# Mutations in a minibinder against a STAS/SEC14 domain-containing protein

The target was a STAS/SEC14 domain-containing protein from Bacillaceae.

Target sequence: MYTVKIIDKEEKIGMLKWEGMVKATEIDNATADLKELHKEFGDQKYYLMVDVKDLKVFSPDAKEKIVEQQKWIKSSLHVSAVVMDKKLIERQLKELGSRSSTDEIEIFFPAYEEALAYLEELASKKSS

Starting binder sequence: MEEELRRFERRAEALEGEDPAAQSQLQALVRIVRRIVRIKEEGGSAEEEQDARDKFEVQHRMVKRRIKGKSPRMEALLEAIKRAYEGQ

Here is the predicted structure of the unmutated complex.
């Protein structure tokens, strides 16, 4: 299951959440929603929170789709703040990020509120 | 500088048992310093460099608050990474 929503329209902070088992079709649907979210930000670069605390697994086909999604979204993001608290999941996500060359824009946090504070602080520096 | 950054990464890995999240965040700081070094060596834009510096400064403050008073070894590593950053 996935969620795509706007956290803060003025600061251009969006959220992508993954929960449970995630299949390739869910990745495609999330990409379509992220395209609509980007339009809501005026097609400008934005900040993305990626919450995976409740992720159990990406299917093998979903992993390939994630790499494609990351390659596509990279140029649209200032930074991606990834919320997760499991080291094995973190290692898998870092591997996918390396394959898509997004590892340089990803920062990992154990808690949602830490990730949000990071994004809000960066967004306010950019707006200055 | 790359040998120093690799030593920082190895020190961070050795500290995983103390605080896995802080260890990951310390490694992220090292990657940001490596990126700044690469930008300066390869002639990247001033905007790319400033973006990396902003990320470092925000992340550094957050890691510092997280580990304050909890781990002398993590605090020492954070200081060493900060000094390497300041030399750039």
């Amino acid at each position: 299951m996935y969620t795509v929503k706007i956290i803060d329209k003025e600061e251009k902070i969006g959220m992508l959440k993954w929960e449970g088992m995630v299949k390739a079709t869910e990745i495609d649907n999330a990409t379509a929603d992220l395209k609509e979210l980007h339009k809501e930000f005026g097609d400008q670069k934005y900040y993305l929170m990626v919450d995976v605390k409740d992720l159990k697994v990406f299917s093998p086909d979903a992993k390939e789709k994630i790499v494609e999604q990351q390659k596509w979204i990279k140029s649209s993001l200032h930074v991606s703040a990834v919320v997760m608290d499991k080291k094995l999941i973190e290692r898998q996500l870092k591997e996918l990020g390396s394959r898509s060359s997004t590892d340089e824009i990803e920062i990992f946090f154990p808690a949602y509120e830490e990730a949000l504070a990071y994004l809000e602080e960066l967004a306010s520096k950019k707006s200055s | 500088m790359e040998e120093e950054l690799r030593r920082f990464e190895r020190r961070a890995e050795a500290l995983e048992g103390e605080d896995p999240a802080a260890q990951s965040q310390l490694q992220a700081l090292v990657r940001i310093v490596r990126r700044i070094v690469r930008i300066k060596e390869e002639g990247g834009s001033a905007e790319e460099e400033q973006d990396a510096r902003d990320k470092f400064e925000v992340q550094h403050r957050m890691v510092k608050r997280r580990i304050k008073g909890k781990s002398p070894r993590m605090e020492a590593l954070l200081e060493a990474i900060k000094r390497a950053y300041e030399g750039q």

All structures and mutation effects were computed, and none was measured experimentally.

## E16→W/S24→D

Binder E16, in helix 1, grazed target K87, and S24, in helix 2, hydrogen-bonded to target E90. The prediction was that E16→W/S24→D left binding about as potent as at the start. W16 rested against K87, while D24 formed a salt bridge with target K94 but lay near the like-charged E90, so attraction and repulsion may have cancelled. The starting design remained the current lead.

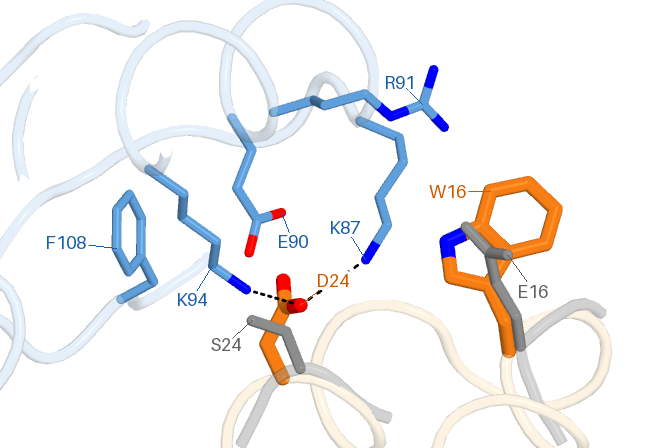
S24→D and E16→W, with old side chains in gray, new ones in orange and target K87, E90, R91, K94 and F108 in blue. Only one of the repeated predictions is pictured each time, with dashes for its possible hydrogen bonds; a bond that most other predictions lack is treated as absent in the text.

## Q59→E/R66→K

In binder helix 3, Q59 lay against target I107 and R66 formed a salt bridge with target E114. Given Q59→E/R66→K, the binder was expected to bind much as before. K66 preserved the bridge, as its charge would suggest, and E59 only brushed target I107, F109 and Y118.

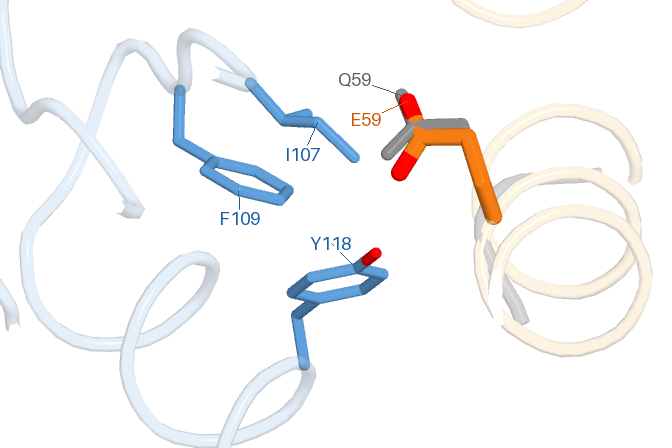
Q59→E beside target I107, F109 and Y118.

## Q25→L/E57→Q

Binder Q25, in helix 2, lightly touched target F108, F109 and P110, and E57, in helix 3, paired with target K125. Predicted binding deteriorated after Q25→L/E57→Q. The candidate could not be placed reliably. Losing the charge opposite K125 was a plausible cause, but neither mutation was tested alone.

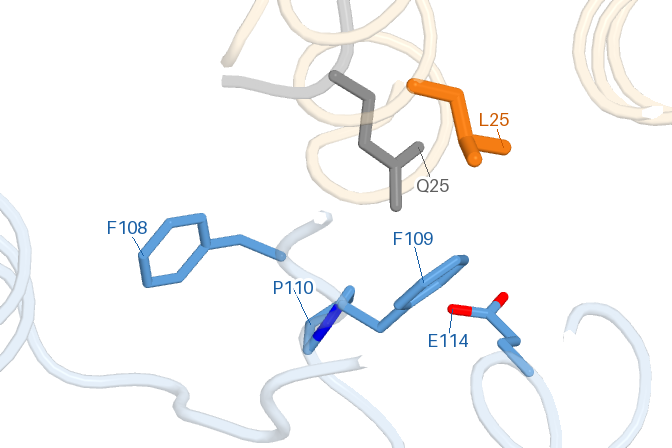
Q25→L near target F108, F109, P110 and E114.

## R31→Q

Binder R31, in helix 2, sat near another positive charge, target K94. The computed change in binding for R31→Q was negligible. Q31 had no persistent contact, and binder S24 gained a hydrogen bond to target K87. The neighbouring charges had apparently cost little.

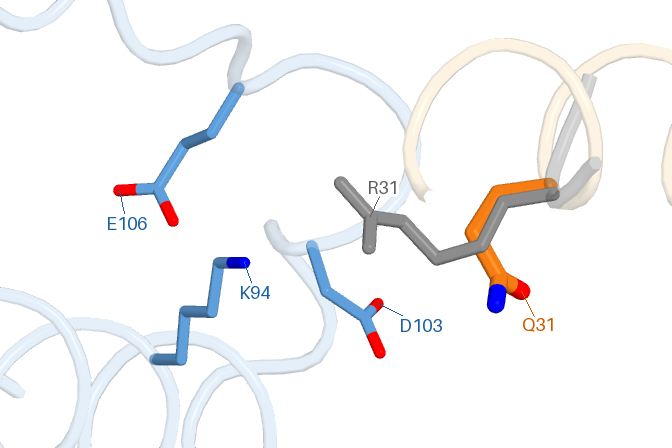
R31→Q with target K94, D103 and E106.

## Q23→D/K55→F

Binder Q23, in helix 2, grazed target K87. K55, in helix 3, hydrogen-bonded to the backbone of target H78 and leaned on V79 and L122. On evaluation, Q23→D/K55→F was predicted to bind about as strongly as the current lead. D23 made no lasting contact, and F55 packed against target V79, I105 and L122, perhaps offsetting the lost hydrogen bond.

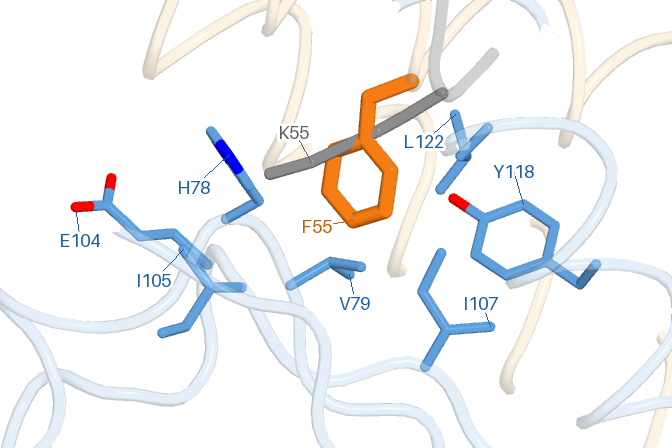
K55→F among target H78, V79, I105 and L122.

## D54→E

Binder D54, in helix 3, lay against target K125 in a salt bridge. Modelling suggested that D54→E made the binder less potent than the current lead. No dependable binding geometry emerged to explain this. With charge conserved, the extra length may have been the problem.

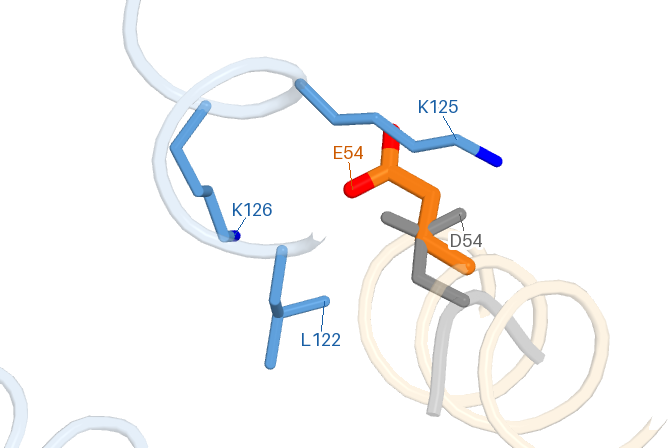
D54→E beside target L122, K125 and K126.

## K55→W

Binder K55 engaged the backbone of target H78, along with V79 and L122. With K55→W, the binder was expected to bind about equally well. Like phenylalanine, W55 traded the hydrogen bond for packing across target V79, I105 and L122, apparently an even exchange. Binder E47 also gained a salt bridge with target K126.

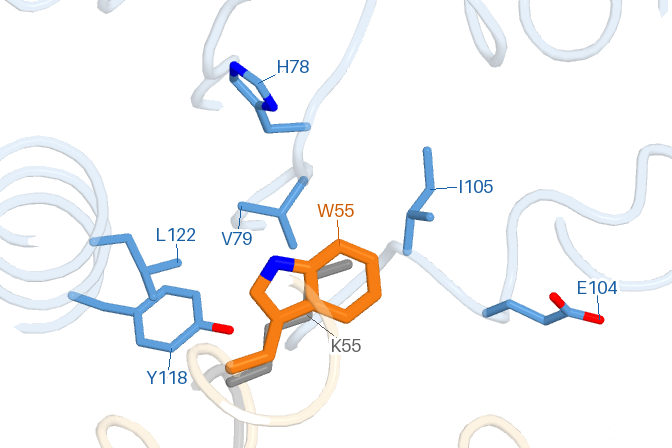
K55→W among target H78, V79, I105 and L122.

## K55→Q

K55→Q replaced the same binder lysine, facing target H78, V79 and L122, with a neutral amide. Predicted binding improved, and this candidate became the current lead. Q55 kept the H78 backbone bond and the L122 contact, while binder R35 gained a hydrogen bond to the backbone of target E104. A shorter side chain still able to hydrogen-bond may have suited this partly nonpolar site.

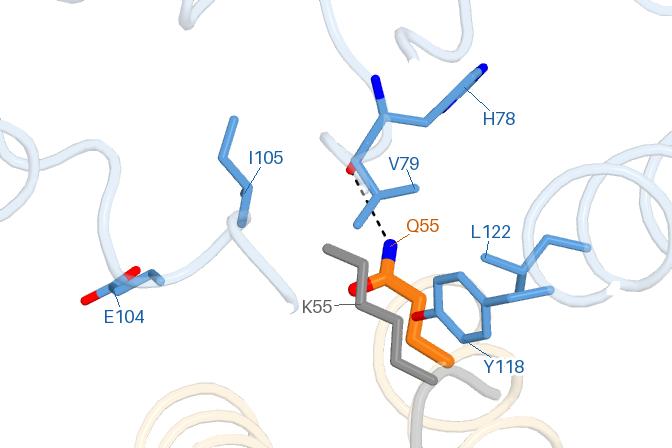
K55→Q with target H78, V79, E104 and L122.

## R35→W

Binder R35, in helix 2, donated a hydrogen bond to the backbone of target E104. The computed effect of R35→W was a decrease in binding. W35 rested on target E104 and I105 without that bond, and binder Q59 lost its packing against target I107. Aromatic bulk seemed a poor substitute for the polar link.

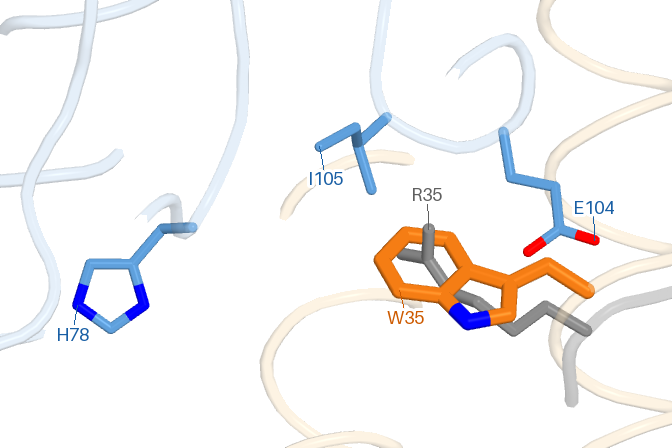
R35→W beside target H78, E104 and I105.

## Q23→N/Q59→R

In the current lead, binder Q23 hydrogen-bonded to target K87 and Q59 contacted target I107. The Q23→N/Q59→R candidate was predicted to bind far more weakly. Its placement on the target was uncertain. A long, charged arginine beside the nonpolar I107 was a likely liability, although Q23→N may have contributed.

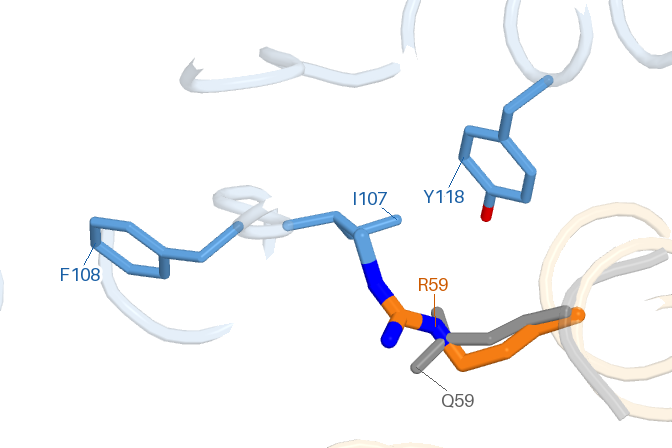
Q59→R near target I107, F108 and Y118.

## D51→E

Binder D51, in helix 3, formed a salt bridge with target K126. In the model, D51→E left binding about as potent as in the current lead. E51 paired with target K45 instead, and both touched and hydrogen-bonded to target H78, while binder Q59 lost its packing on target I107. These gains and losses may have balanced.

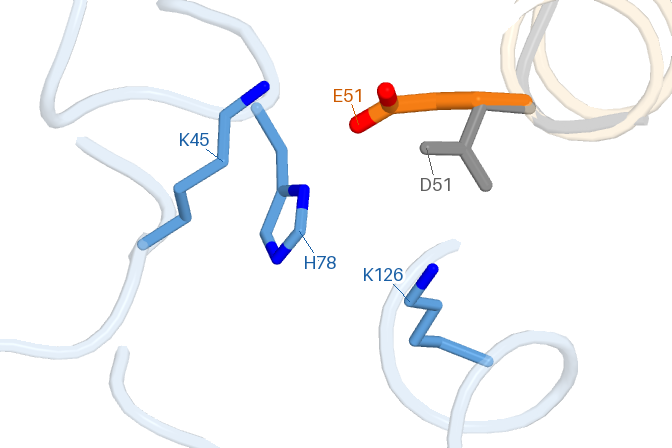
D51→E with target K45, H78 and K126.

## P20→A/Q55→W

Binder P20, in helix 2, rested on target K87, and Q55 engaged target L122 and the H78 backbone. Given P20→A/Q55→W, the binder was expected to bind worse. A20 had no stable contact, and W55 packed against target V79, I105 and L122 without the hydrogen bond. Binder R35 reverted to a salt bridge with target E104, and Q59 lost its packing on target I107. Tryptophan had earlier only matched lysine, so giving up glutamine could explain the decline, though P20→A may have shared in it.

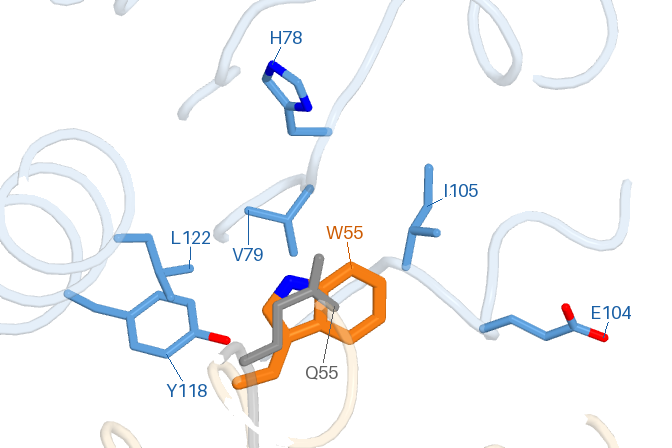
Q55→W among target H78, V79, I105 and L122.

## R38→I/Q55→R

Binder R38, in helix 2, paired with target E104, while Q55 contacted target H78 and L122. Predicted binding after R38→I/Q55→R remained comparable, and the current lead was retained. I38 made no lasting contact, and R55 leaned on target V79. Hydrogen bonds from binder positions 23, 35 and 55 were lost, but new salt bridges, from binder R35 to target E104 and from binder D54 to target K126, may have compensated. The H78 backbone bond thus appeared dispensable here.

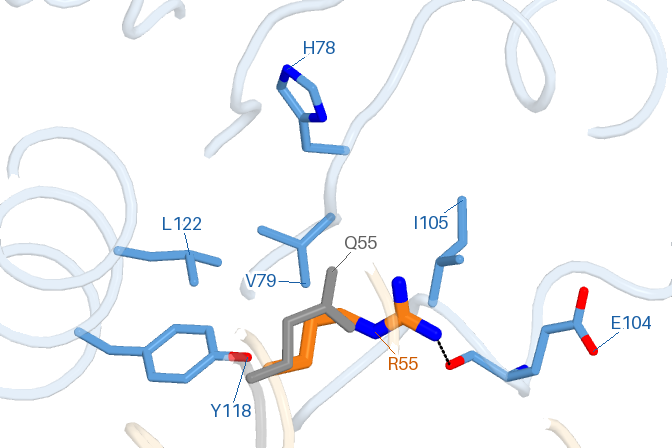
Q55→R with target H78, V79, E104 and L122.

## E4→V/Q59→L

Binder E4, in helix 1, had no persistent target contact, and Q59 lay against target I107. The computed change for E4→V/Q59→L was a large increase in binding, and both mutations joined Q55 in the current lead. L59 packed against target I107, F109 and Y118. New hydrogen bonds linked binder R31 to the target E106 backbone, and the binder Q55 backbone to target Y118. Leucine's fit to this hydrophobic patch was the likelier cause, since V4 made no stable contact, but the mutations were not tested separately.

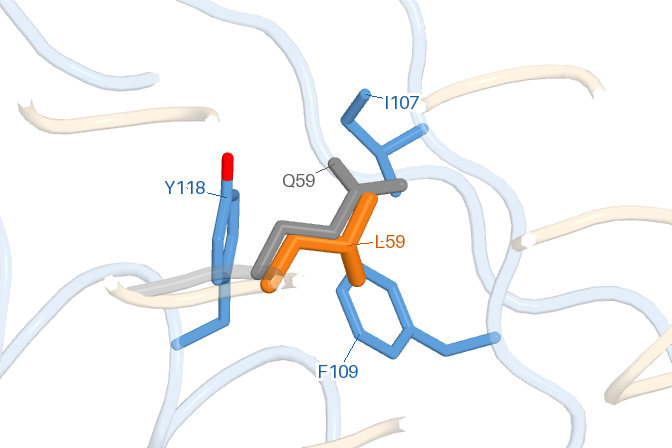
Q59→L beside target I107, F109 and Y118.

## D51→K

Binder D51 now hydrogen-bonded to target H78 and paired with target K126. When evaluated, D51→K was predicted to bind more weakly than the current lead. K51 only skimmed H78. Binder Q55 lost its hold on target H78 and V79, and binder R35 its packing on target E104. As glutamate had been tolerated, this site near target K45 and K126 probably favored an acid.

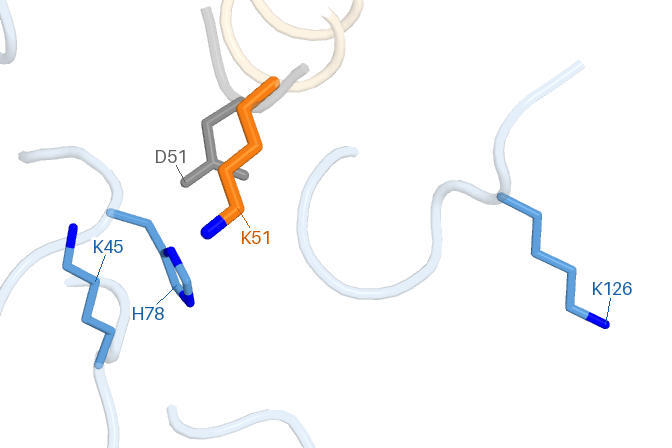
D51→K with target K45, H78 and K126.

## V58→S

Binder V58, in helix 3, nestled among Y118, E121, L122 and K125 on a target helix. The calculations indicated that V58→S made binding less potent. S58 touched Y118 and hydrogen-bonded to E121, which apparently did not repay the lost nonpolar packing.

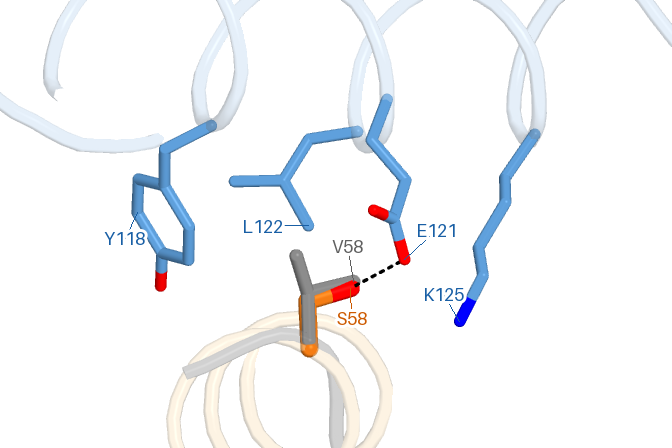
V58→S among target Y118, E121, L122 and K125.

## E16→S/V58→Y

Binder E16 now formed salt bridges with target K87 and R91, and V58 occupied the same niche by target Y118. With E16→S/V58→Y, the binder was expected to bind worse. S16 merely grazed K87, and Y58 contacted target Y118, E121 and L122 but not K125. Binder E47 gained a salt bridge with target K126, but binder R61 lost its bridge to E121 and R35 its packing on target E104. Either the missing acid or tyrosine's bulk could have been responsible.

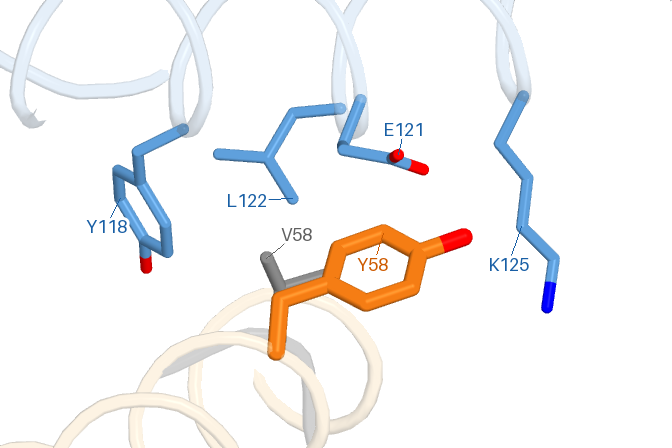
V58→Y among target Y118, E121, L122 and K125.

## R35→E/R66→E

Binder R35 lay against target E104 and bonded to its backbone, while R66 paired with target E114. Predicted binding deteriorated sharply after R35→E/R66→E. The binder took a different pose, with E35 touching target L88 and pairing with R91, and E66 scarcely reaching target K23. Placing acids opposite acids probably disfavored the original arrangement, though each mutation's share was unknown.

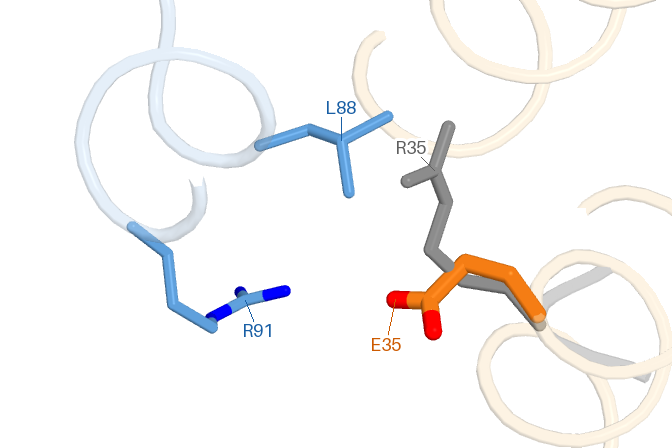
R35→E near target L88 and R91, with the old binder superimposed on the new pose.

## Final design: E4→V/K55→Q/Q59→L

The best design carried E4→V/K55→Q/Q59→L. It was predicted to bind far better than the starting binder, through a confidently modelled interface.

Final binder sequence: MEEVLRRFERRAEALEGEDPAAQSQLQALVRIVRRIVRIKEEGGSAEEEQDARDQFEVLHRMVKRRIKGKSPRMEALLEAIKRAYEGQ

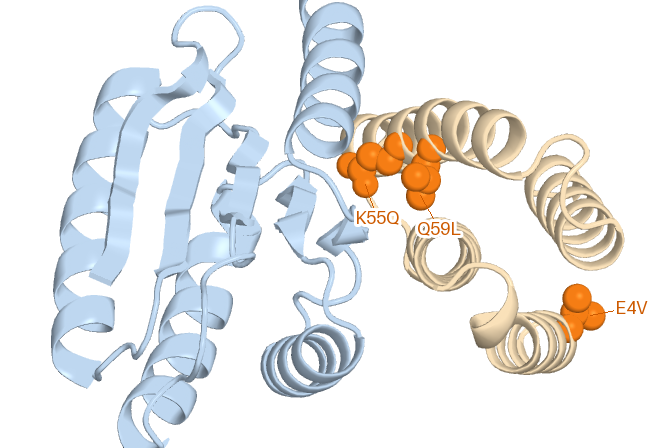
The final complex, with the target in pale blue, the binder in pale orange and the mutated side chains as orange spheres.

## What the predictions favored

The predictions favored a nonpolar centre on binder helix 3: leucine at 59 against target I107, F109 and Y118, and a compact valine at 58 against target Y118 and L122. Binder M62 also covered this patch but was never varied. At binder position 55, glutamine did better than lysine, and aromatic rings offered no gain.

Around that centre, they favored complementary polar groups. Binder position 51 suited an acid near target K45 and K126, and 54 suited aspartate over glutamate beside target K125. Arginine at binder 35 and a basic residue at 66 matched target E104 and E114, respectively. The acids at binder 16 and 57 also seemed worth keeping, on evidence from paired mutations only.

Single mutations argued against tryptophan at binder 35, lysine at 51 and serine at 58. Paired ones cautioned against tyrosine at 58 and, more strongly, against arginine at 59 and acids at both 35 and 66.